Redesigning a minibinder against a nitroreductase family protein

The target is a nitroreductase family protein from Erysipelotrichaceae.

Target sequence: MRVIECIEKRRSTRAYSSRVVEKEKLEQIVRCGVLAPTGRNTQALRFVVLQDDQEKALFLQYCMHVLKLDRSPYHGADAIIFVFADMEIASTPLQDAAAAVENMLLAATELELGSCWIHTASVQYFKTLQGKEHKRMWGLERYECLESCVIGYAAQDPLQKEKQENIVRFI

Starting binder: SSIKRIIEYSERMLELIKEEYKDDPEKIAKESAFSLNIYRKAKALESSGKGLRFSPDGELIIEN

The predicted pose of the binder on its target:
Amino acid sequence: MRVIECIEKRRSTRAYSSRVVEKEKLEQIVRCGVLAPTGRNTQALRFVVLQDDQEKALFLQYCMHVLKLDRSPYHGADAIIFVFADMEIASTPLQDAAAAVENMLLAATELELGSCWIHTASVQYFKTLQGKEHKRMWGLERYECLESCVIGYAAQDPLQKEKQENIVRFI
Amino acid sequence: SSIKRIIEYSERMLELIKEEYKDDPEKIAKESAFSLNIYRKAKALESSGKGLRFSPDGELIIEN
């Protein structure tokens, strides 16, 4: 798929099938995230791919409980990719994480997978007592979760959103 | 295994809640209830040799 076509096709998928995403596809996707530019080439980002059914379920149970949610904020996707940063060495950590996530969304689109950017639930959870222990067990105690996305096979095609017009000026 | 990781995490949470609220036994009991339920179920299954899994909705299920 050409890059522009991929950008045009990318949509936020919020309904997923139970089909397992091939590990090779997840490796390609996360590689695209790793290759995103970082401020002053600090390379301060760390990535966690959560796909194992039992680890994912343990995470979801605590996340929903602590954040007082009655449904998963991850839309039932097969895989969750968290983006963490070393805030001591990162120059532009928020921008770095956003660039990494966008690369991964486009890579998922090329691989004919659905994806969705998940910001609020992931950032909030890892600030809690439970979330801090979770990332500590993942070896990321000193890192902060800045972004995440979900990857999976779409259960239905997302609706195309209307774009705001007249937002570009050529000078 | 998954059972051992569930036990490890829930047990650690019980310890951390106790430290966090050490002067408030009512709050410790309230905040611990969720992790205690998970811990007890996982420990019982470990001793029985039965399987434990989470459903797609995140509910803890005992496999007979």

All structures here are computer models, and every binding effect is predicted from them rather than measured.

1. Problem: If we make Ile28Leu in the binder's second helix, do we lose affinity? Solution: No, we are predicted to gain it. Neither side chain keeps hold of the target, so the effect is probably indirect. Elsewhere, hydrogen bonds appear from binder Glu31 to target His65 and from the backbone of binder Ile3 to target Gln54. This variant becomes the parent, the design we build on and compare against.

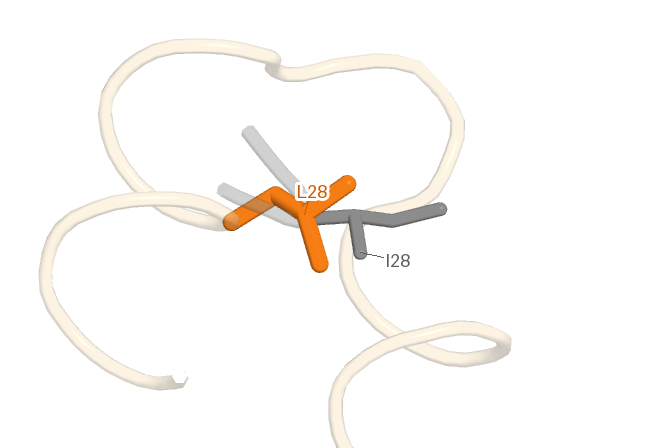
Ile28Leu, with the old side chain gray and the new one orange; target residues, blue in close-ups, are too distant to appear here. Here and below, any dashes link polar atoms that lie close in one sampled model; the text goes by what most predictions agree on, which may be fewer bonds.

2. Problem: What does Gly51Asp, in the binder's first strand, mean for binding? Solution: Predicted binding is unaltered. Aspartate rests against target Gln54, which glycine only grazes, but the backbone hydrogen bond to that glutamine shifts from binder Ile3 to binder Leu52. It looks like an even trade, and the parent stays.

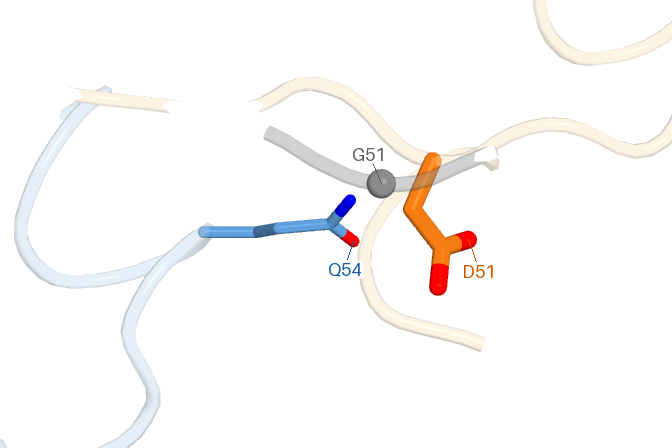
Gly51Asp beside target Gln54.

3. Problem: Is Glu31Leu, in the binder's second helix, favourable or unfavourable for binding? Solution: Unfavourable, the prediction says. Glutamate lies against target His65 and hydrogen-bonds to it. Leucine's side chain cannot form that bond and merely brushes target His65 and Gln130, which probably explains the drop. We keep Glu31.

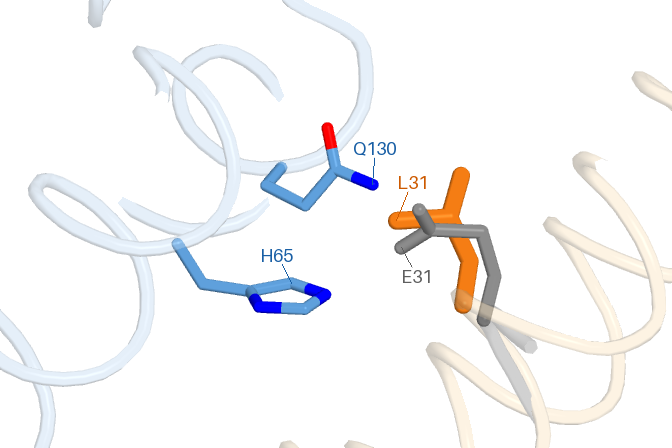
Glu31Leu with target His65 and Gln130.

4. Problem: If we make Arg12Met and Glu20Arg in the binder's first helix, do we lose affinity? Solution: Yes, predicted affinity falls sharply. In the parent, Arg12 forms a salt bridge with target Glu133, and Glu20 leans on target Leu129. The variant cannot be placed reliably on the target, so its contacts are unknown, and neither replacement can be blamed alone. Both are dropped.

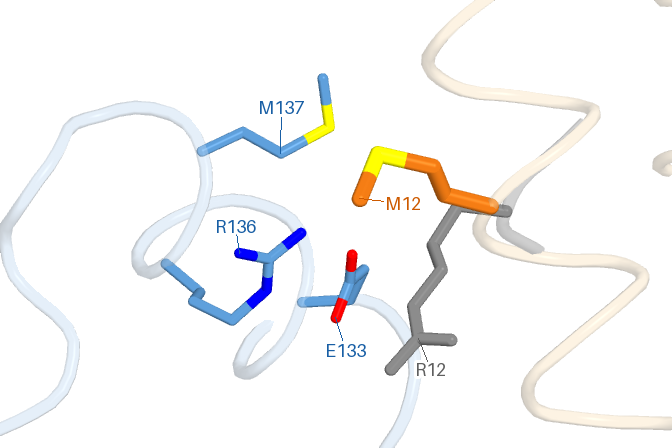
Arg12Met with target Glu133, Arg136 and Met137.

5. Problem: How do Arg12His and Ile17Thr, in the binder's first helix, affect binding? Solution: Modelled binding is about the same. Histidine trades the salt bridge to target Glu133 for a hydrogen bond and avoids arginine's like-charge encounter with target Arg136, effects that may cancel. Binder residue 17 only skims target Leu129 either way. The parent stands.

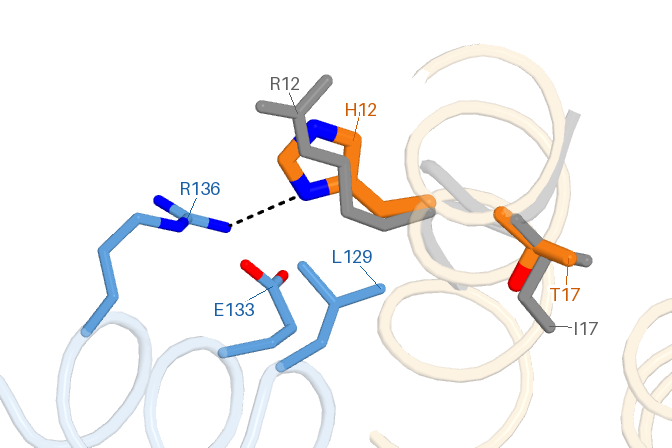
Arg12His and Ile17Thr with target Leu129, Glu133 and Arg136.

6. Problem: Are Ser10Asn in the binder's first helix and Ser35Ala in its second favourable or unfavourable together? Solution: Favourable, by prediction. The hydrogen bond to target Tyr62 passes from binder residue 35 to residue 10, where the longer asparagine also nestles against the tyrosine. That closer fit may help, though neither replacement is tested alone. Both enter the new parent.

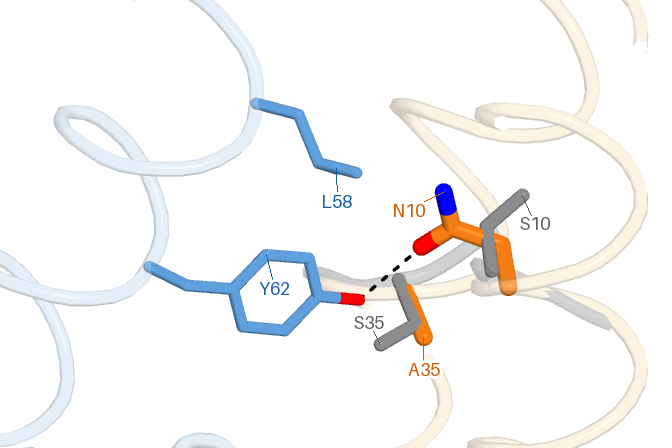
Ser10Asn and Ser35Ala with target Leu58 and Tyr62.

7. Problem: If we make Lys4Glu and Asn10Ser in the binder's first helix, plus Phe54Leu in its first strand, do we lose affinity? Solution: No, computed affinity is kept. Binder residue 4 stays off the interface, and Ser10 gives up the bond to target Tyr62. Leucine retains phenylalanine's contacts with target Ala57 and Gln61 and adds target Leu60. Either that compensates, or the lost bond matters little. The parent is unchanged.

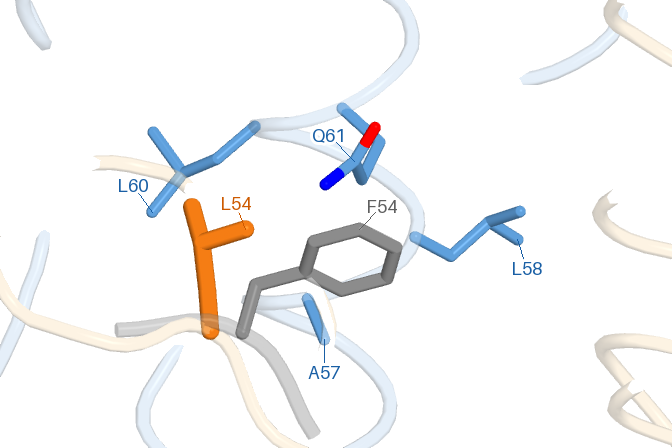
Phe54Leu with target Ala57, Leu58, Leu60 and Gln61.

8. Problem: What happens to binding with Ile6Met and Met13Gln in the binder's first helix and Asp57Glu in a loop? Solution: Predicted binding is greatly reduced. Binder residue 6 still meets target Gln54 and Leu58, and binder residue 57 loses only glancing contacts. Gln13 touches target Tyr62 and Gln130 but lacks methionine's hold on target Leu129 and Glu133. A polar amide may suit this spot poorly, although the three effects cannot be separated. None is kept.

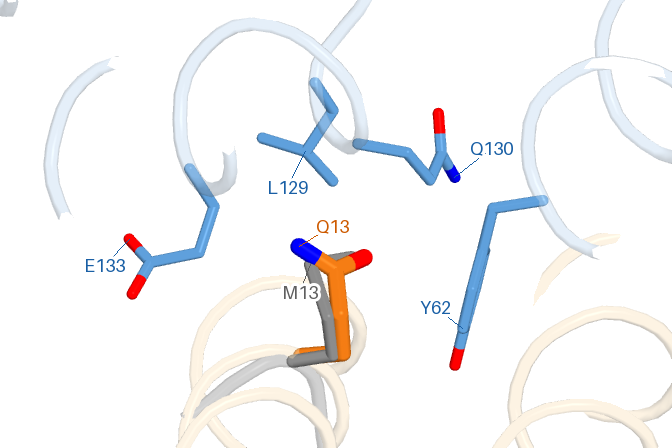
Met13Gln with target Tyr62, Leu129, Gln130 and Glu133.

9. Problem: Is Glu59Leu, in the binder's second strand, favourable or unfavourable? Solution: Neither; it looks neutral in the model. Glutamate has no lasting target contact and leucine scarcely reaches target Gln61, so the added hydrophobic surface probably finds little to cover. We stay with the parent.

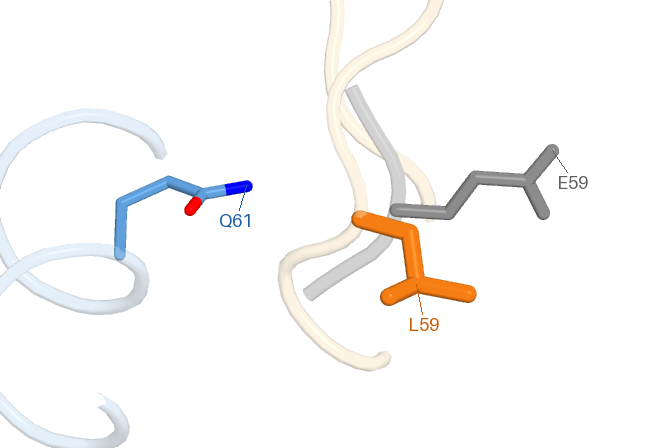
Glu59Leu beside target Gln61.

10. Problem: If we make Asn10Gln in the binder's first helix and Phe34Asn in its second, do we lose affinity? Solution: Yes, a large fall is predicted. Gln10 preserves the hydrogen bond and contact with target Tyr62. Phe34 spans target Gln61, Tyr62 and His65, whereas the smaller asparagine bonds to Gln61 and touches His65 but leaves Tyr62. Losing the aromatic ring is the likelier cause, though this pair does not isolate it. Both are discarded.

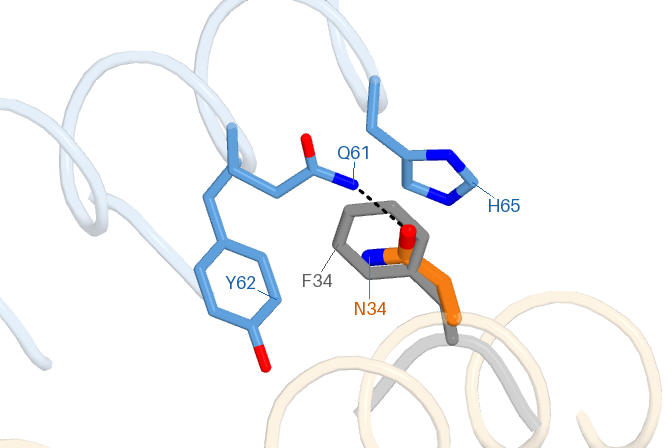
Phe34Asn with target Gln61, Tyr62 and His65.

11. Problem: What do Ser2Tyr and Ile3Arg, at the start of the binder's first helix, do to binding? Solution: They reduce it in the prediction. Tyrosine lies against target Asp52 and Gln54 without serine's hydrogen bond to Asp52. Arginine loses both isoleucine's contact with target Gln54 and the backbone bond to it. The bulkier pair may seat this helix end less well, and the parent remains.

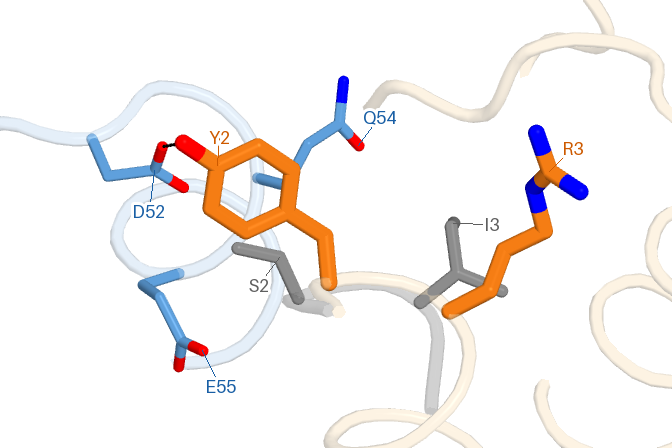
Ser2Tyr and Ile3Arg with target Asp52, Gln54 and Glu55.

12. Problem: Is Lys30Glu, in the binder's second helix, favourable or unfavourable? Solution: Neither; it is predicted to be neutral. Both side chains only graze target His65, so charge here seems to matter little. The parent is retained.

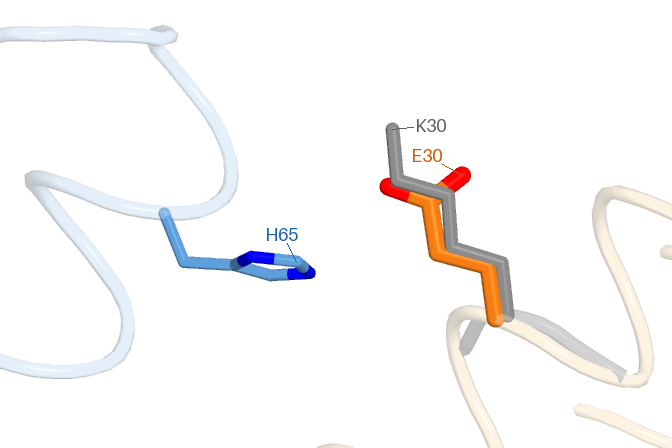
Lys30Glu beside target His65.

13. Problem: If we make Tyr9Phe in the binder's first helix, do we lose affinity? Solution: No, affinity is expected to hold. Removing the hydroxyl costs a hydrogen bond to the backbone of target Gln130, but the ring still sits among target Leu58, Tyr62, Glu133, His134 and Met137. This suggests that the ring does most of the work. The parent keeps its tyrosine.

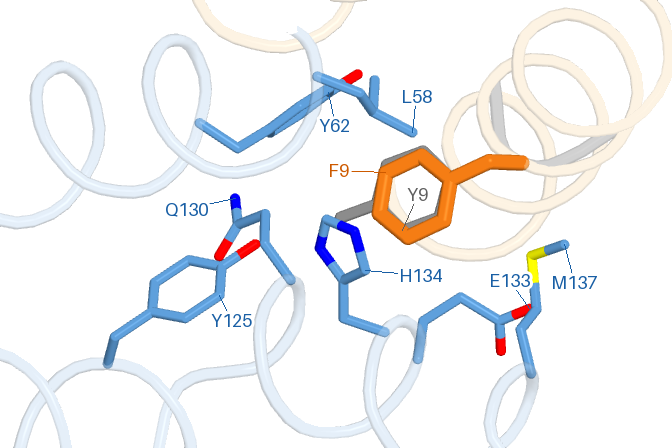
Tyr9Phe with target Leu58, Tyr62, Tyr125, Gln130, Glu133, His134 and Met137.

14. Problem: What is the binding consequence of Phe34Thr, in the binder's second helix? Solution: Much weaker predicted binding. The short threonine reaches target Tyr62 but not Gln61 or His65. As a lone replacement, it points to the value of phenylalanine's broad ring and supports our reading of Phe34Asn. Binder Phe34 stays.

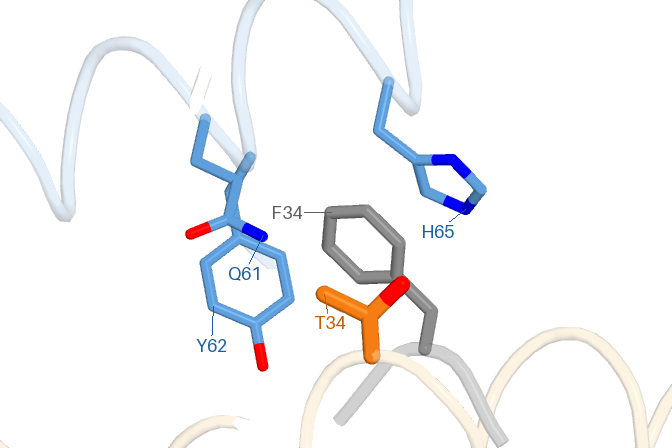
Phe34Thr with target Gln61, Tyr62 and His65.

15. Problem: Are Asn10Phe and Met13Gln, in the binder's first helix, favourable or unfavourable together? Solution: Strongly unfavourable, as computed. In the parent, Asn10 bonds to target Tyr62 and Met13 lies against target Leu129, Gln130 and Glu133. No trustworthy bound arrangement emerges for the variant, so contacts cannot explain the fall. Met13Gln has now featured in two steep losses, but a bulky Phe10 could also be responsible. Neither is carried forward.

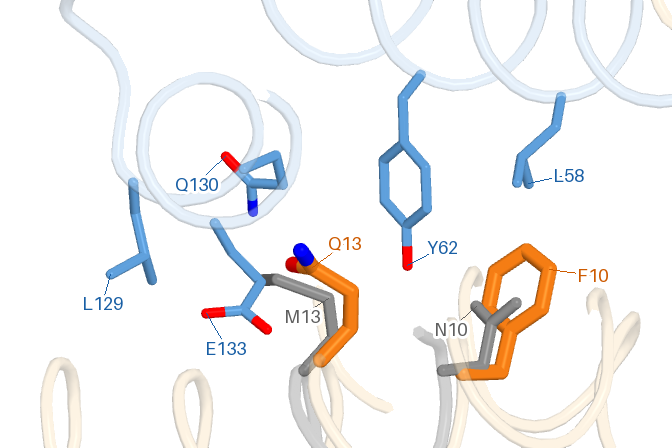
Met13Gln and Asn10Phe with target Leu58, Tyr62, Leu129, Gln130 and Glu133.

16. Problem: If we make Ile38Lys in the binder's second helix, do we lose affinity? Solution: No, modelled affinity is about level. Isoleucine touches target Tyr62, while lysine settles against target Gln61, its long hydrocarbon stem perhaps supplying a comparable contact. The parent carries on.

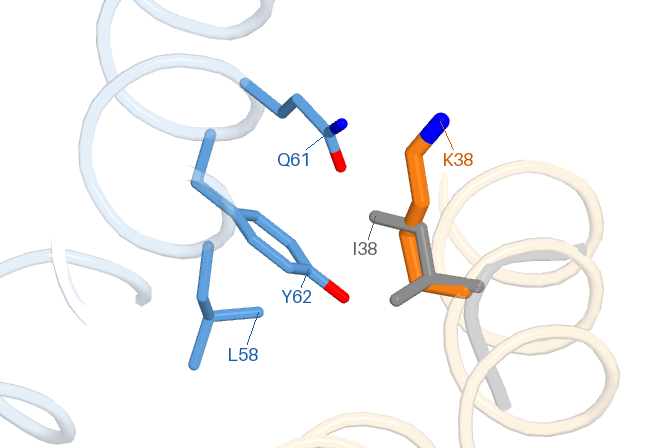
Ile38Lys with target Leu58, Gln61 and Tyr62.

17. Problem: How does binding respond to Ile6Val in the binder's first helix, Lys30Glu in its second and Ser48Gly in a loop? Solution: Predicted binding is enhanced. Valine keeps the contacts with target Gln54 and Leu58, Glu30 only brushes target His65, and binder residue 48 stays off the interface. Elsewhere, binder Met13 regains contact with target Tyr62, and binder Glu63 no longer sits near the like-charged target Asp53. Those shifts may help, but the replacements' own contacts do not explain the gain, and Lys30Glu alone looks neutral. All three are kept.

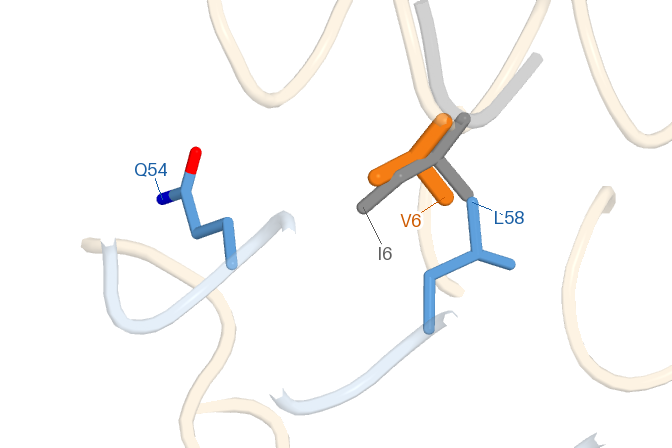
Ile6Val with target Gln54 and Leu58.

This last variant is the best overall, carrying Ile6Val, Ser10Asn, Ile28Leu, Lys30Glu, Ser35Ala and Ser48Gly. Its interface is modelled with confidence, and it is predicted to bind far better than the starting design.

Final binder: SSIKRVIEYNERMLELIKEEYKDDPEKLAEESAFALNIYRKAKALESGGKGLRFSPDGELIIEN

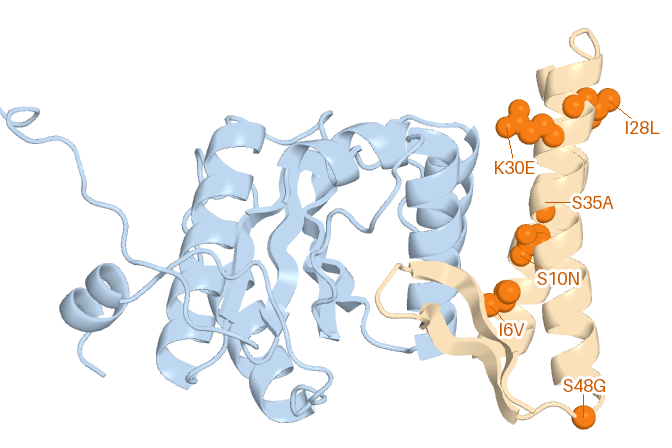
The final complex, with the target pale blue, the binder pale orange and side chains that differ from the start as orange spheres.

What does this target want from a binder? The predictions favour hydrophobic side chains gathered around target Tyr62. The clearest case is a large aromatic at binder position 34, spanning target Gln61, Tyr62 and His65. Binder position 9 accepts either tyrosine or phenylalanine, and methionine seems preferred at 13, though it is never changed alone. Isoleucine or valine at binder position 6 covers target Leu58.

Around that core, the predictions favour polar partners: binder Glu31 for target His65, binder Arg12 or His12 for target Glu133, and, less certainly, binder Asn10 for target Tyr62. Binder Ser2 and Ile3 appear to suit target Asp52 and Gln54, and leucine at binder position 28 helps from outside the interface.

In the binder, the predictions argue against small polar residues at 34 and leucine at 31. On the evidence of combined replacements, they also discourage glutamine at 13, bulkier residues at 2 and 3, and pairing Arg12Met with Glu20Arg.